# Side-chain changes in a minibinder against an I42 family protease inhibitor

The target is a protease inhibitor I42 family protein from Spirosoma.

Target sequence: MRLQVGEIKEVSLANRGDSSLQLIGTSDNQEVVEVSRPELAPAVDTLQRNQSKPTIFQLKGVTVGTANVVFSEKQASDTGNGQVKKTYVVQVVSK

Starting binder sequence: MSVEEFMRLLERSLRRRIRELFREFRRNMGNPQAMARIRRRAQNIMNSFASSEQFARIHASPRAARRFIRRMRRLRRRFMREYARLARMAQ

In silico complex, binder last:
């Protein structure tokens, strides 16, 4: 993945619909790439209960460089290692 | 890559970023603009310690997480001591 400084790209990751899963995104260098999850306003809570909504993360290019961004999940009751779901090698470049 | 491989990358990245910060600090001790940038980078490093420990708590086995967090806390203490020392010299 390639970002320009100041550019934001969205990454959509499938959510299995299991509320016990913790899906998080982590950057190994927040000075180069920041990962955030936009807070969604609560939707009307009764309309579409069965849809698995993807989890959306924002990746922001901060400074020129390369960083690894890892998305990982673990069930809250799981005592072993979590699982890496996706890895991005992110290059941030100048315009 | 594995959870443990990524934890090693997190630690390696922090160690590199700390070395680069202190190099910049020593080069710029009299410059107020540079000091503001250095403080922001230092805060980003502190936030990165917190997020790295959180990653390990959530995703590593309890034993691996405890070992990693212990290493991170030692590294953070060394960072804070040296940062405080340089900040006193810059007064």
């Amino acid at each position: 993945m390639r970002l320009q400084v100041g550019e934001i790209k969205e990454v959509s990751l499938a959510n299995r619909g299991d509320s016990s899963l913790q899906l998080i995104g982590t950057s190994d260098n927040q000075e180069v790439v920041e990962v955030s999850r936009p807070e969604l306003a609560p939707a009307v809570d009764t309309l579409q209960r069965n849809q698995s909504k993807p989890t959306i993360f924002q990746l922001k290019g901060v400074t020129v460089g390369t960083a690894n961004v890892v998305f990982s999940e673990k069930q809250a009751s799981d005592t072993g290692n979590g699982q890496v779901k996706k890895t991005y090698v992110v290059q941030v470049v100048s315009k | 890559m594995s959870v443990e491989e990524f934890m090693r990358l997190l630690e390696r990245s922090l160690r590199r970023r700390i070395r680069e910060l202190f190099r910049e600090f020593r080069r710029n001790m009299g410059n107020p603009q540079a000091m503001a940038r250095i403080r922001r980078r230092a805060q980003n490093i502190m936030n990165s310690f917190a997020s790295s420990e959180q990653f390990a708590r959530i995703h590593a086995s309890p034993r691996a997480a405890r070992r990693f967090i212990r290493r991170m806390r030692r590294l953070r203490r060394r960072f804070m001591r040296e940062y405080a020392r340089l900040a006193r010299m810059a007064q």

All structures and shifts in binding described here come from prediction, and none has been measured.

## The target's Asp28–Glu31 loop and nearby strands

The first mutant has asparagine in place of Arg17, in binder helix 1, and comes out far behind the starting design in the prediction. Asparagine keeps the hydrogen bond to target Asn29 and still touches Glu31, but no longer packs against Asn29. Arginine's length and positive charge probably suit this acidic loop better.

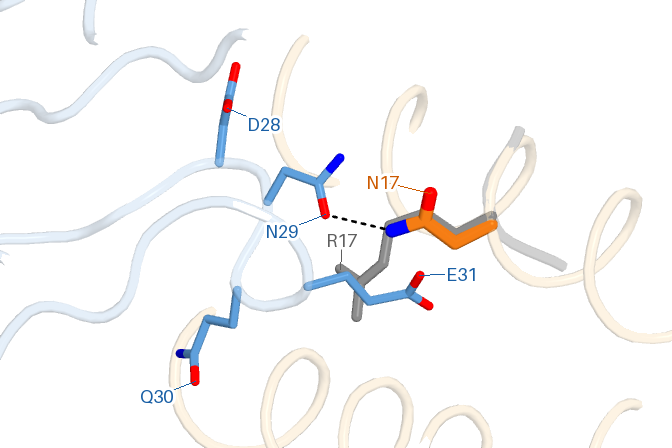
Asparagine in place of binder Arg17 near target Asn29 and Glu31, with the old side chain gray, the new one orange and target residues blue. The close-ups each come from a single predicted structure, whose polar contacts are dashed; some don't hold up in repeat predictions, and the text doesn't count them.

With arginine in place of Gln54 in helix 2 and leucine in place of Ile69 in helix 3, computed binding goes up. Neither original residue has a steady target contact, nor does Leu69, and Arg54 only grazes target Ile24 and Gly25. Elsewhere, binder Val3 and Glu4 gain contacts with target Asn81, and Ser61 with Gly80. Neither change can be credited alone, and both are carried forward in the current lead.

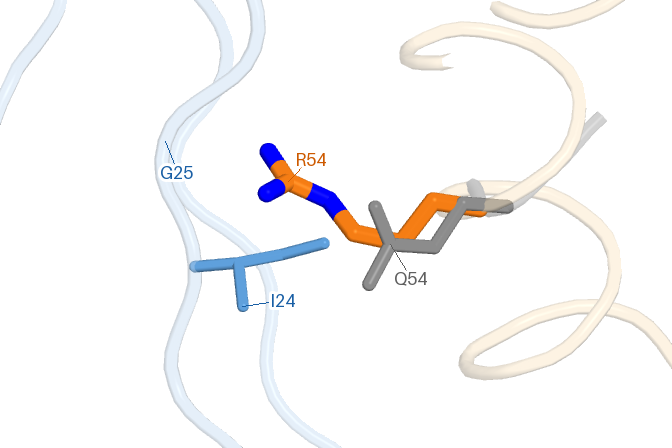
Arginine in place of binder Gln54, beside target Ile24 and Gly25.

Tyrosine in place of Glu4 and asparagine in place of Phe6, both in helix 1, have a strongly negative predicted effect. In the current lead, Glu4 hydrogen-bonds to target Asn81, and Phe6 lies against target Thr26, Asp28 and Val70. The mutant cannot be placed reliably on the target. Loss of the buried ring is a plausible cause, though the pair does not isolate it.

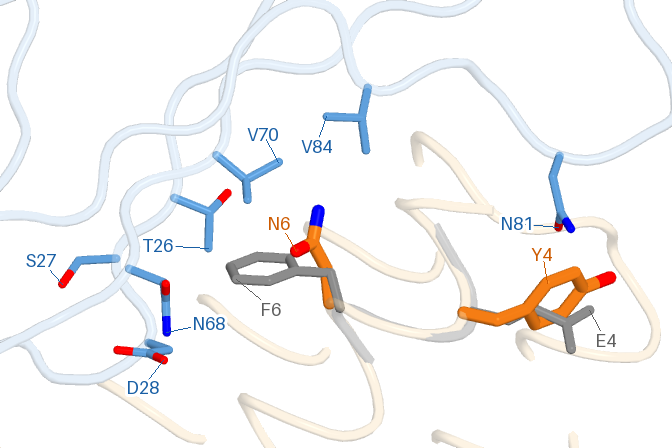
Tyrosine and asparagine in place of binder Glu4 and Phe6, overlaid on the earlier pose near target Thr26, Asp28, Val70 and Asn81.

## Helix 2 against the target's strands

A mutant with threonine in place of Phe55 is predicted to bind much more weakly. The phenyl ring rests on target Thr26, whereas threonine hydrogen-bonds to it. That bond seems a poor exchange for a broad nonpolar face, even with binder Leu10 now reaching Thr26.

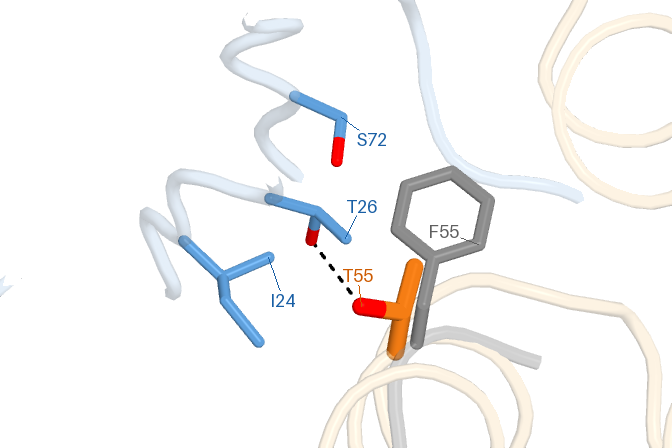
Threonine in place of binder Phe55, near target Ile24, Thr26 and Ser72.

Combining isoleucine in place of Phe55 with aspartate in place of Ser61, in the loop after helix 2, sends computed binding sharply down. Isoleucine only skims target Thr26 and Ser72. Asp61 loses serine's packing on target Gly80 and backbone hydrogen bond to Asn81, and binder Val3 and Glu4 also let go of that loop. Either change could be responsible.

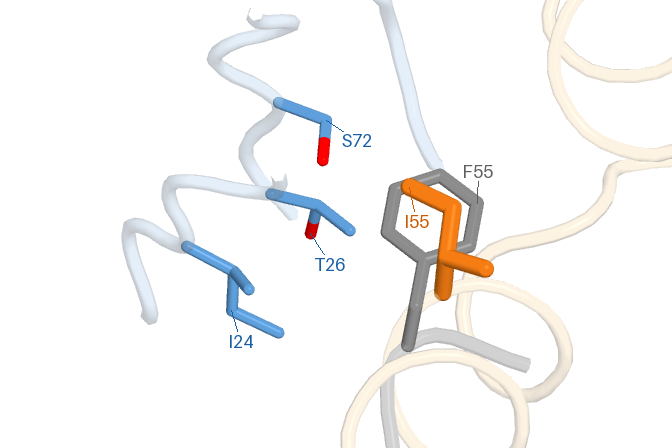
Isoleucine in place of binder Phe55, near target Ile24, Thr26 and Ser72.

Tyrosine in place of Phe55, together with methionine in place of Ile58, leaves predicted binding about the same. Tyrosine keeps the ring on target Thr26 and hydrogen-bonds to Ser72, while binder His59 loses its own bond to that serine. Methionine packs against target Gln22 and Ile24, which isoleucine only brushes. The pair is not kept, but the series suggests that position 55 suits an aromatic ring.

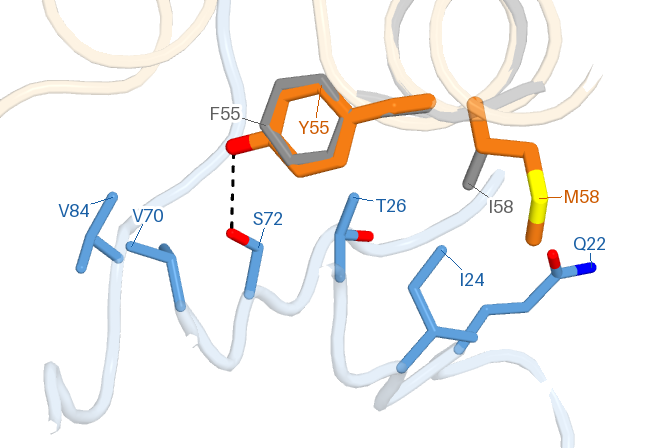
Tyrosine and methionine in place of binder Phe55 and Ile58, near target Gln22, Ile24, Thr26 and Ser72.

## Contacts with the two target loops

The mutant with alanine in place of Ser13 (helix 1) and glutamate in place of Asn44 (helix 2) falls far behind in the prediction. Serine's hydrogen bond to the backbone of target Asp28 disappears, as does asparagine's packing on Gln30 and Glu31. The binder shifts, with Phe6 leaving target Thr26 and Asp28. The missing hydroxyl and repulsion between binder Glu44 and target Glu31 may both contribute.

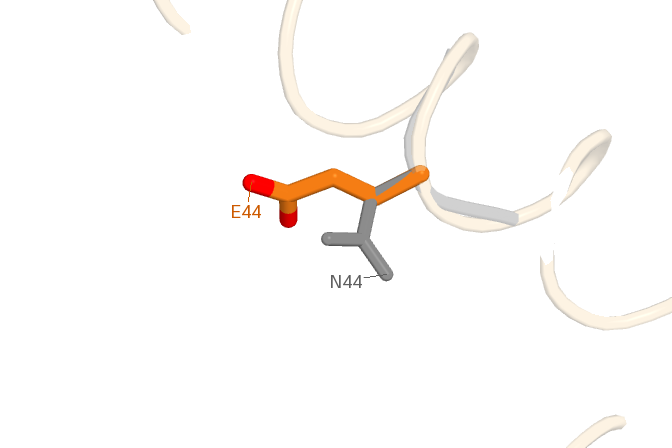
Glutamate in place of binder Asn44, with the old binder overlaid on the new pose and no target residue near enough to draw.

Phenylalanine in place of Arg17 and isoleucine in place of Arg41, in helix 2, are together predicted to weaken binding greatly. In the current lead, Arg17 hydrogen-bonds to target Asn29 and Arg41 forms a salt bridge with Glu31. Neither nonpolar replacement can do this, which may explain why no dependable binding arrangement emerges.

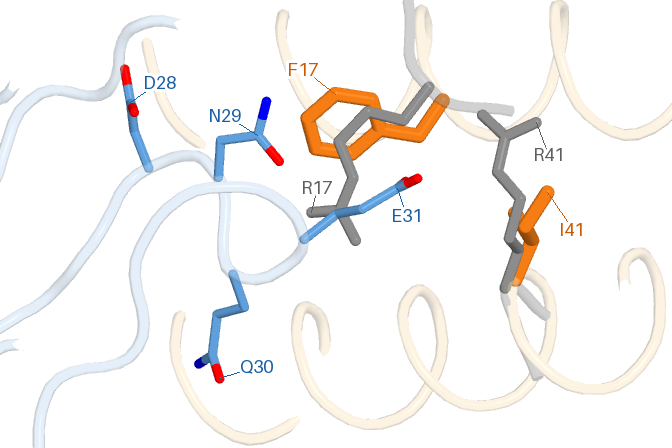
Phenylalanine and isoleucine in place of binder Arg17 and Arg41, near target Asp28 to Glu31.

Arginine in place of Glu4 comes out level with the current lead in the prediction and is not adopted. The hydrogen bond to target Asn81 goes, along with some neighboring packing on that loop, while binder His59 gains contact with Gly82. Since even a charge reversal is tolerated, Glu4's bond appears dispensable.

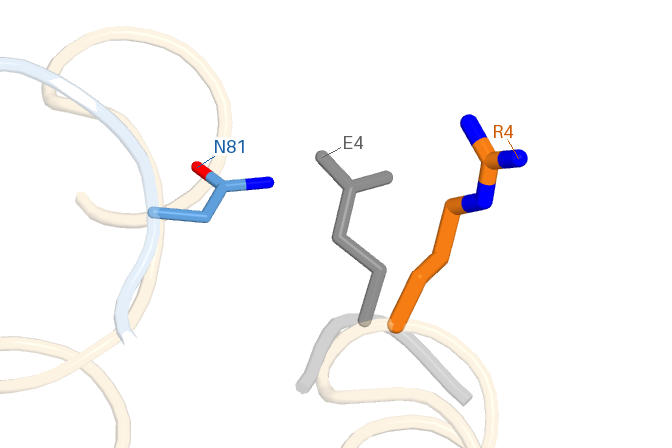
Arginine in place of binder Glu4, near target Asn81.

For tryptophan in place of Ser13, the predicted effect is large and negative. The model no longer settles on a position for the binder. Serine sits close enough to hydrogen-bond to the backbone of target Asp28, so a bulky indole probably has no room.

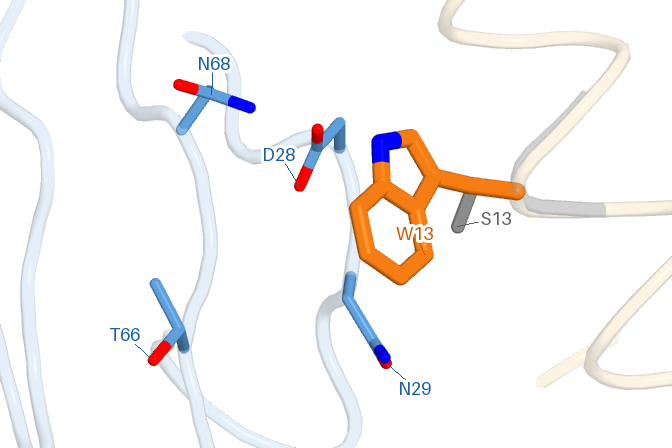
Tryptophan in place of binder Ser13, overlaid on the earlier pose near target Asp28, Asn29, Thr66 and Asn68.

Computed binding is essentially unchanged with histidine in place of Ala64, in helix 3, and the current lead stays. Both residues make only glancing contact with target Asn81, suggesting a peripheral site with room to spare. Binder Glu4 again loses its hydrogen bond without evident cost.

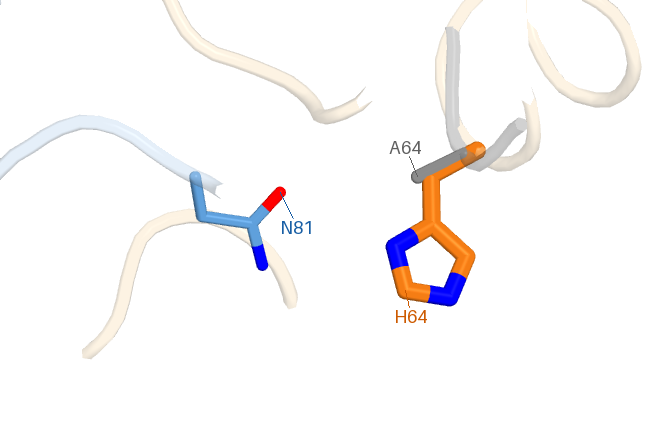
Histidine in place of binder Ala64, near target Asn81.

Lysine in place of Val3, at the start of helix 1, is predicted to bind far more weakly. Valine nestles against target Asn81 and Gly82, whereas lysine hydrogen-bonds to the Gly82 backbone. Binder His59 loses its backbone bond to that same glycine and its packing on Glu73. The long, charged side chain seems to disturb a fit that compact valine supports.

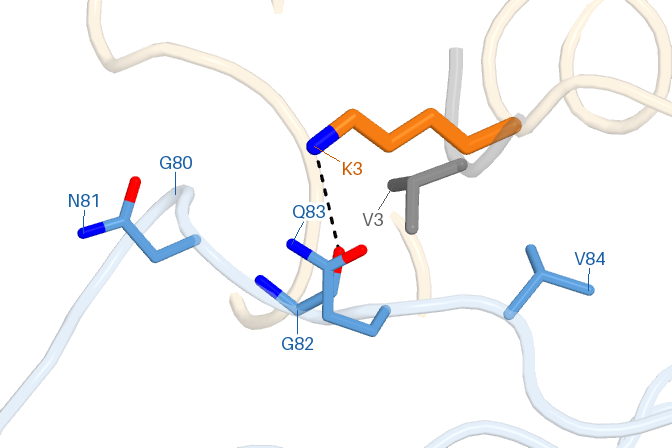
Lysine in place of binder Val3, near target Gly80 to Val84.

## Around target Ile24, Thr26 and Val70

With glycine in place of Arg54, the mutant comes out behind in the prediction. The faint contact with target Ile24 and Gly25 is lost, and binder Val3 and Ser61 give up packing on Asn81 and Gly80. Glycine's flexibility may loosen helix 2, so this does not establish that arginine caused the earlier gain.

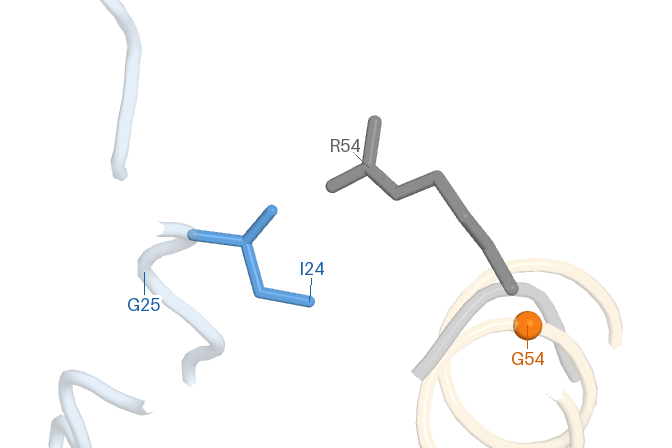
Glycine in place of binder Arg54, near target Ile24 and Gly25.

Glutamine in place of Phe6 brings computed binding steeply down. With this change alone, the binder has no reliable placement. A flexible polar amide is presumably a poor substitute for a ring covering target Thr26, Asp28 and Val70, which points to Phe6 as an anchor.

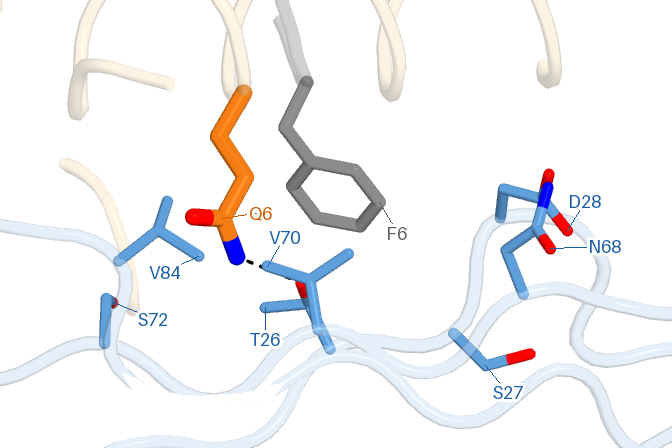
Glutamine in place of binder Phe6, near target Thr26, Asp28 and Val70.

## Target Glu31 and the surrounding surface

Tyrosine in place of Arg41 puts the mutant well behind in the prediction. The ring packs against target Glu31, but the salt bridge is gone. Contact without a complementary charge appears insufficient here.

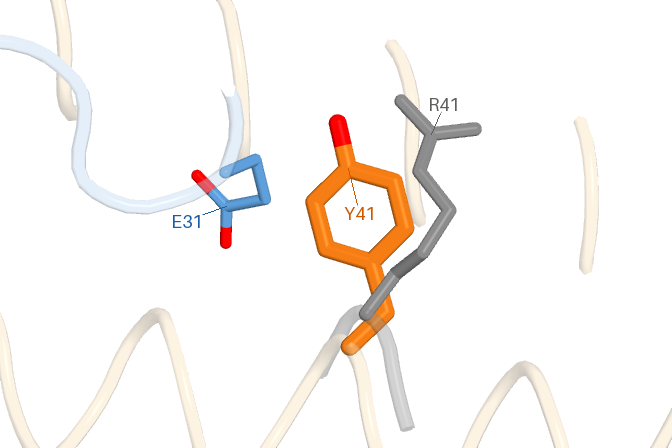
Tyrosine in place of binder Arg41, beside target Glu31.

Lysine in place of Arg41 is also predicted to bind more weakly, though the loss is smaller. It keeps the charge but hardly reaches target Glu31. Binder Arg17 loses its packing on that glutamate, while Asn44 gains a hydrogen bond to its backbone. Charge probably helps, with arginine's longer reach and forked tip needed for the bridge.

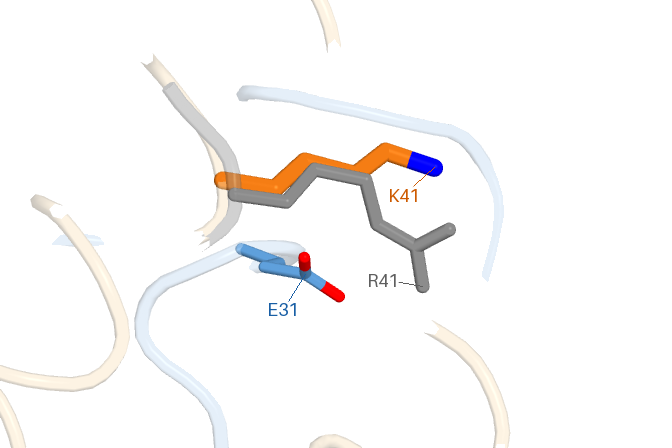
Lysine in place of binder Arg41, beside target Glu31.

The predicted effect of lysine in place of Phe6, paired with serine in place of Asn44, is strongly negative. No trustworthy complex is obtained. Serine offers less surface to target Gln30 and Glu31, and lysine brings a charge to the patch around Val70. The glutamine mutant suggests that losing Phe6 could be enough by itself.

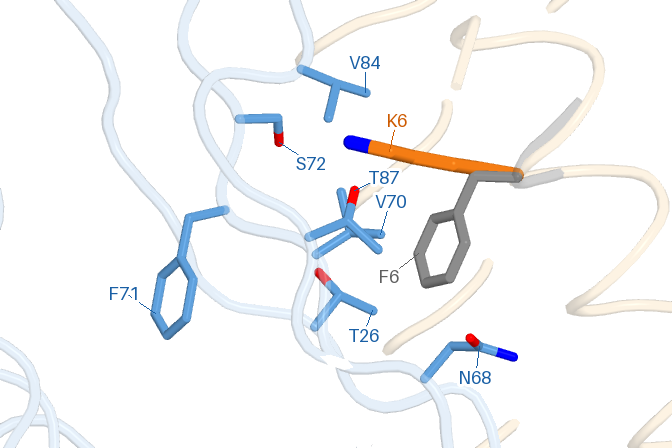
Lysine in place of binder Phe6, overlaid on the earlier pose near target Thr26, Asn68 and Val70.

Computed binding drops a long way with leucine in place of Arg17 and glutamate in place of Ile58, and the binder's position becomes uncertain. Leucine cannot reproduce arginine's hydrogen bond to target Asn29, and glutamate puts a charge beside nonpolar target Ile24. Their separate costs are unknown, although every tested mutant lacking Arg17 fares poorly in the prediction.

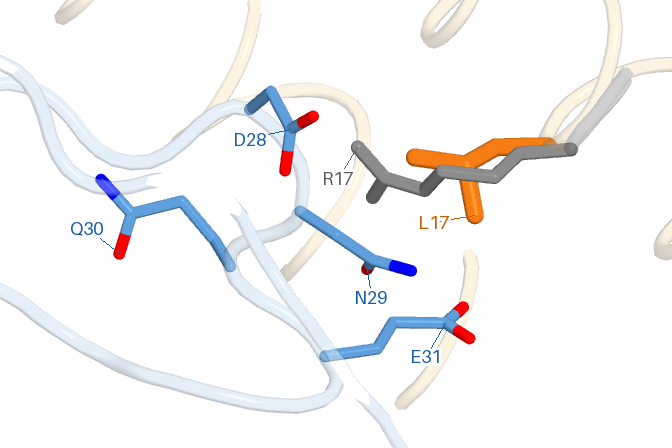
Leucine in place of binder Arg17, near target Asp28 to Glu31.

## The end of helix 2

A mutant with valine in place of His59 comes out ahead in the prediction and becomes the current lead. Histidine packs on target Ile24, Ser72 and Glu73 and hydrogen-bonds to Ser72. Valine gives up that bond and the Glu73 contact, but packs on Ile24, Ser72 and Gly82 and retains the backbone bond to Gly82. Binder Phe55 now reaches target Ile24, and Val3 reaches Gln83. The smaller, nonpolar side chain may let the surfaces fit more closely.

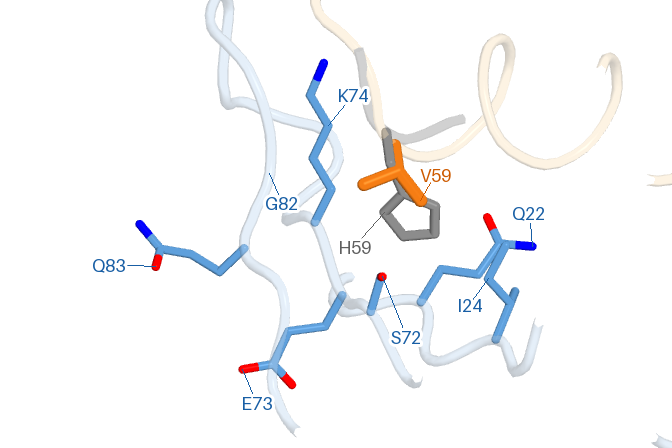
Valine in place of binder His59, near target Ile24, Ser72, Glu73 and Gly82.

## What the predictions favor

The best design overall carries Arg54, Leu69 and Val59. It is predicted to bind much more tightly than the starting design, with a confidently modelled interface.

Final binder sequence: MSVEEFMRLLERSLRRRIRELFREFRRNMGNPQAMARIRRRAQNIMNSFASSERFARIVASPRAARRFLRRMRRLRRRFMREYARLARMAQ

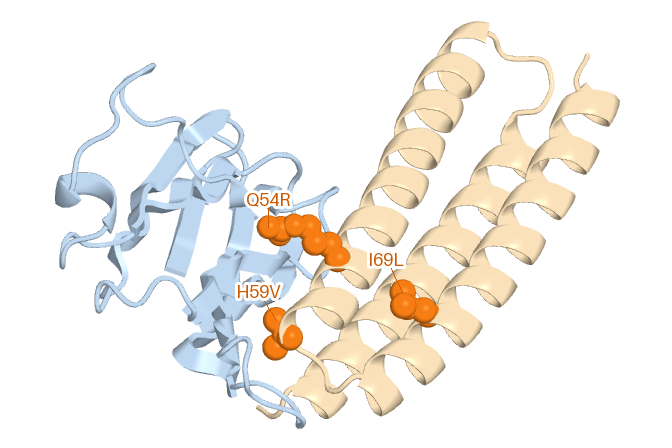
The final complex, with the target pale blue, the binder pale orange and side chains that differ from the start as orange spheres.

On the target's strands, the predictions favor aromatic rings: binder Phe6 over Thr26 and Val70, and Phe55 over Ile24 and Thr26. Compact nonpolar side chains suit the neighboring sites, with binder Val59 between target Ile24, Ser72 and Gly82, and Val3 against Asn81 and Gln83.

At the target's acidic loop, they favor arginine at binder positions 17 and 41, for the hydrogen bond to Asn29 and the salt bridge to Glu31, and a small serine at 13 for the Asp28 backbone. Binder Asn44 and Ser61 also make contacts, but were changed only in pairs. Positions 4 and 64 appear tolerant.

The predictions argue against small or polar replacements for the rings, bulk at 13, lysine at 3, glycine at 54 and the loss of either loop-binding arginine. A new hydrogen bond does not appear to repay the loss of close packing on this surface.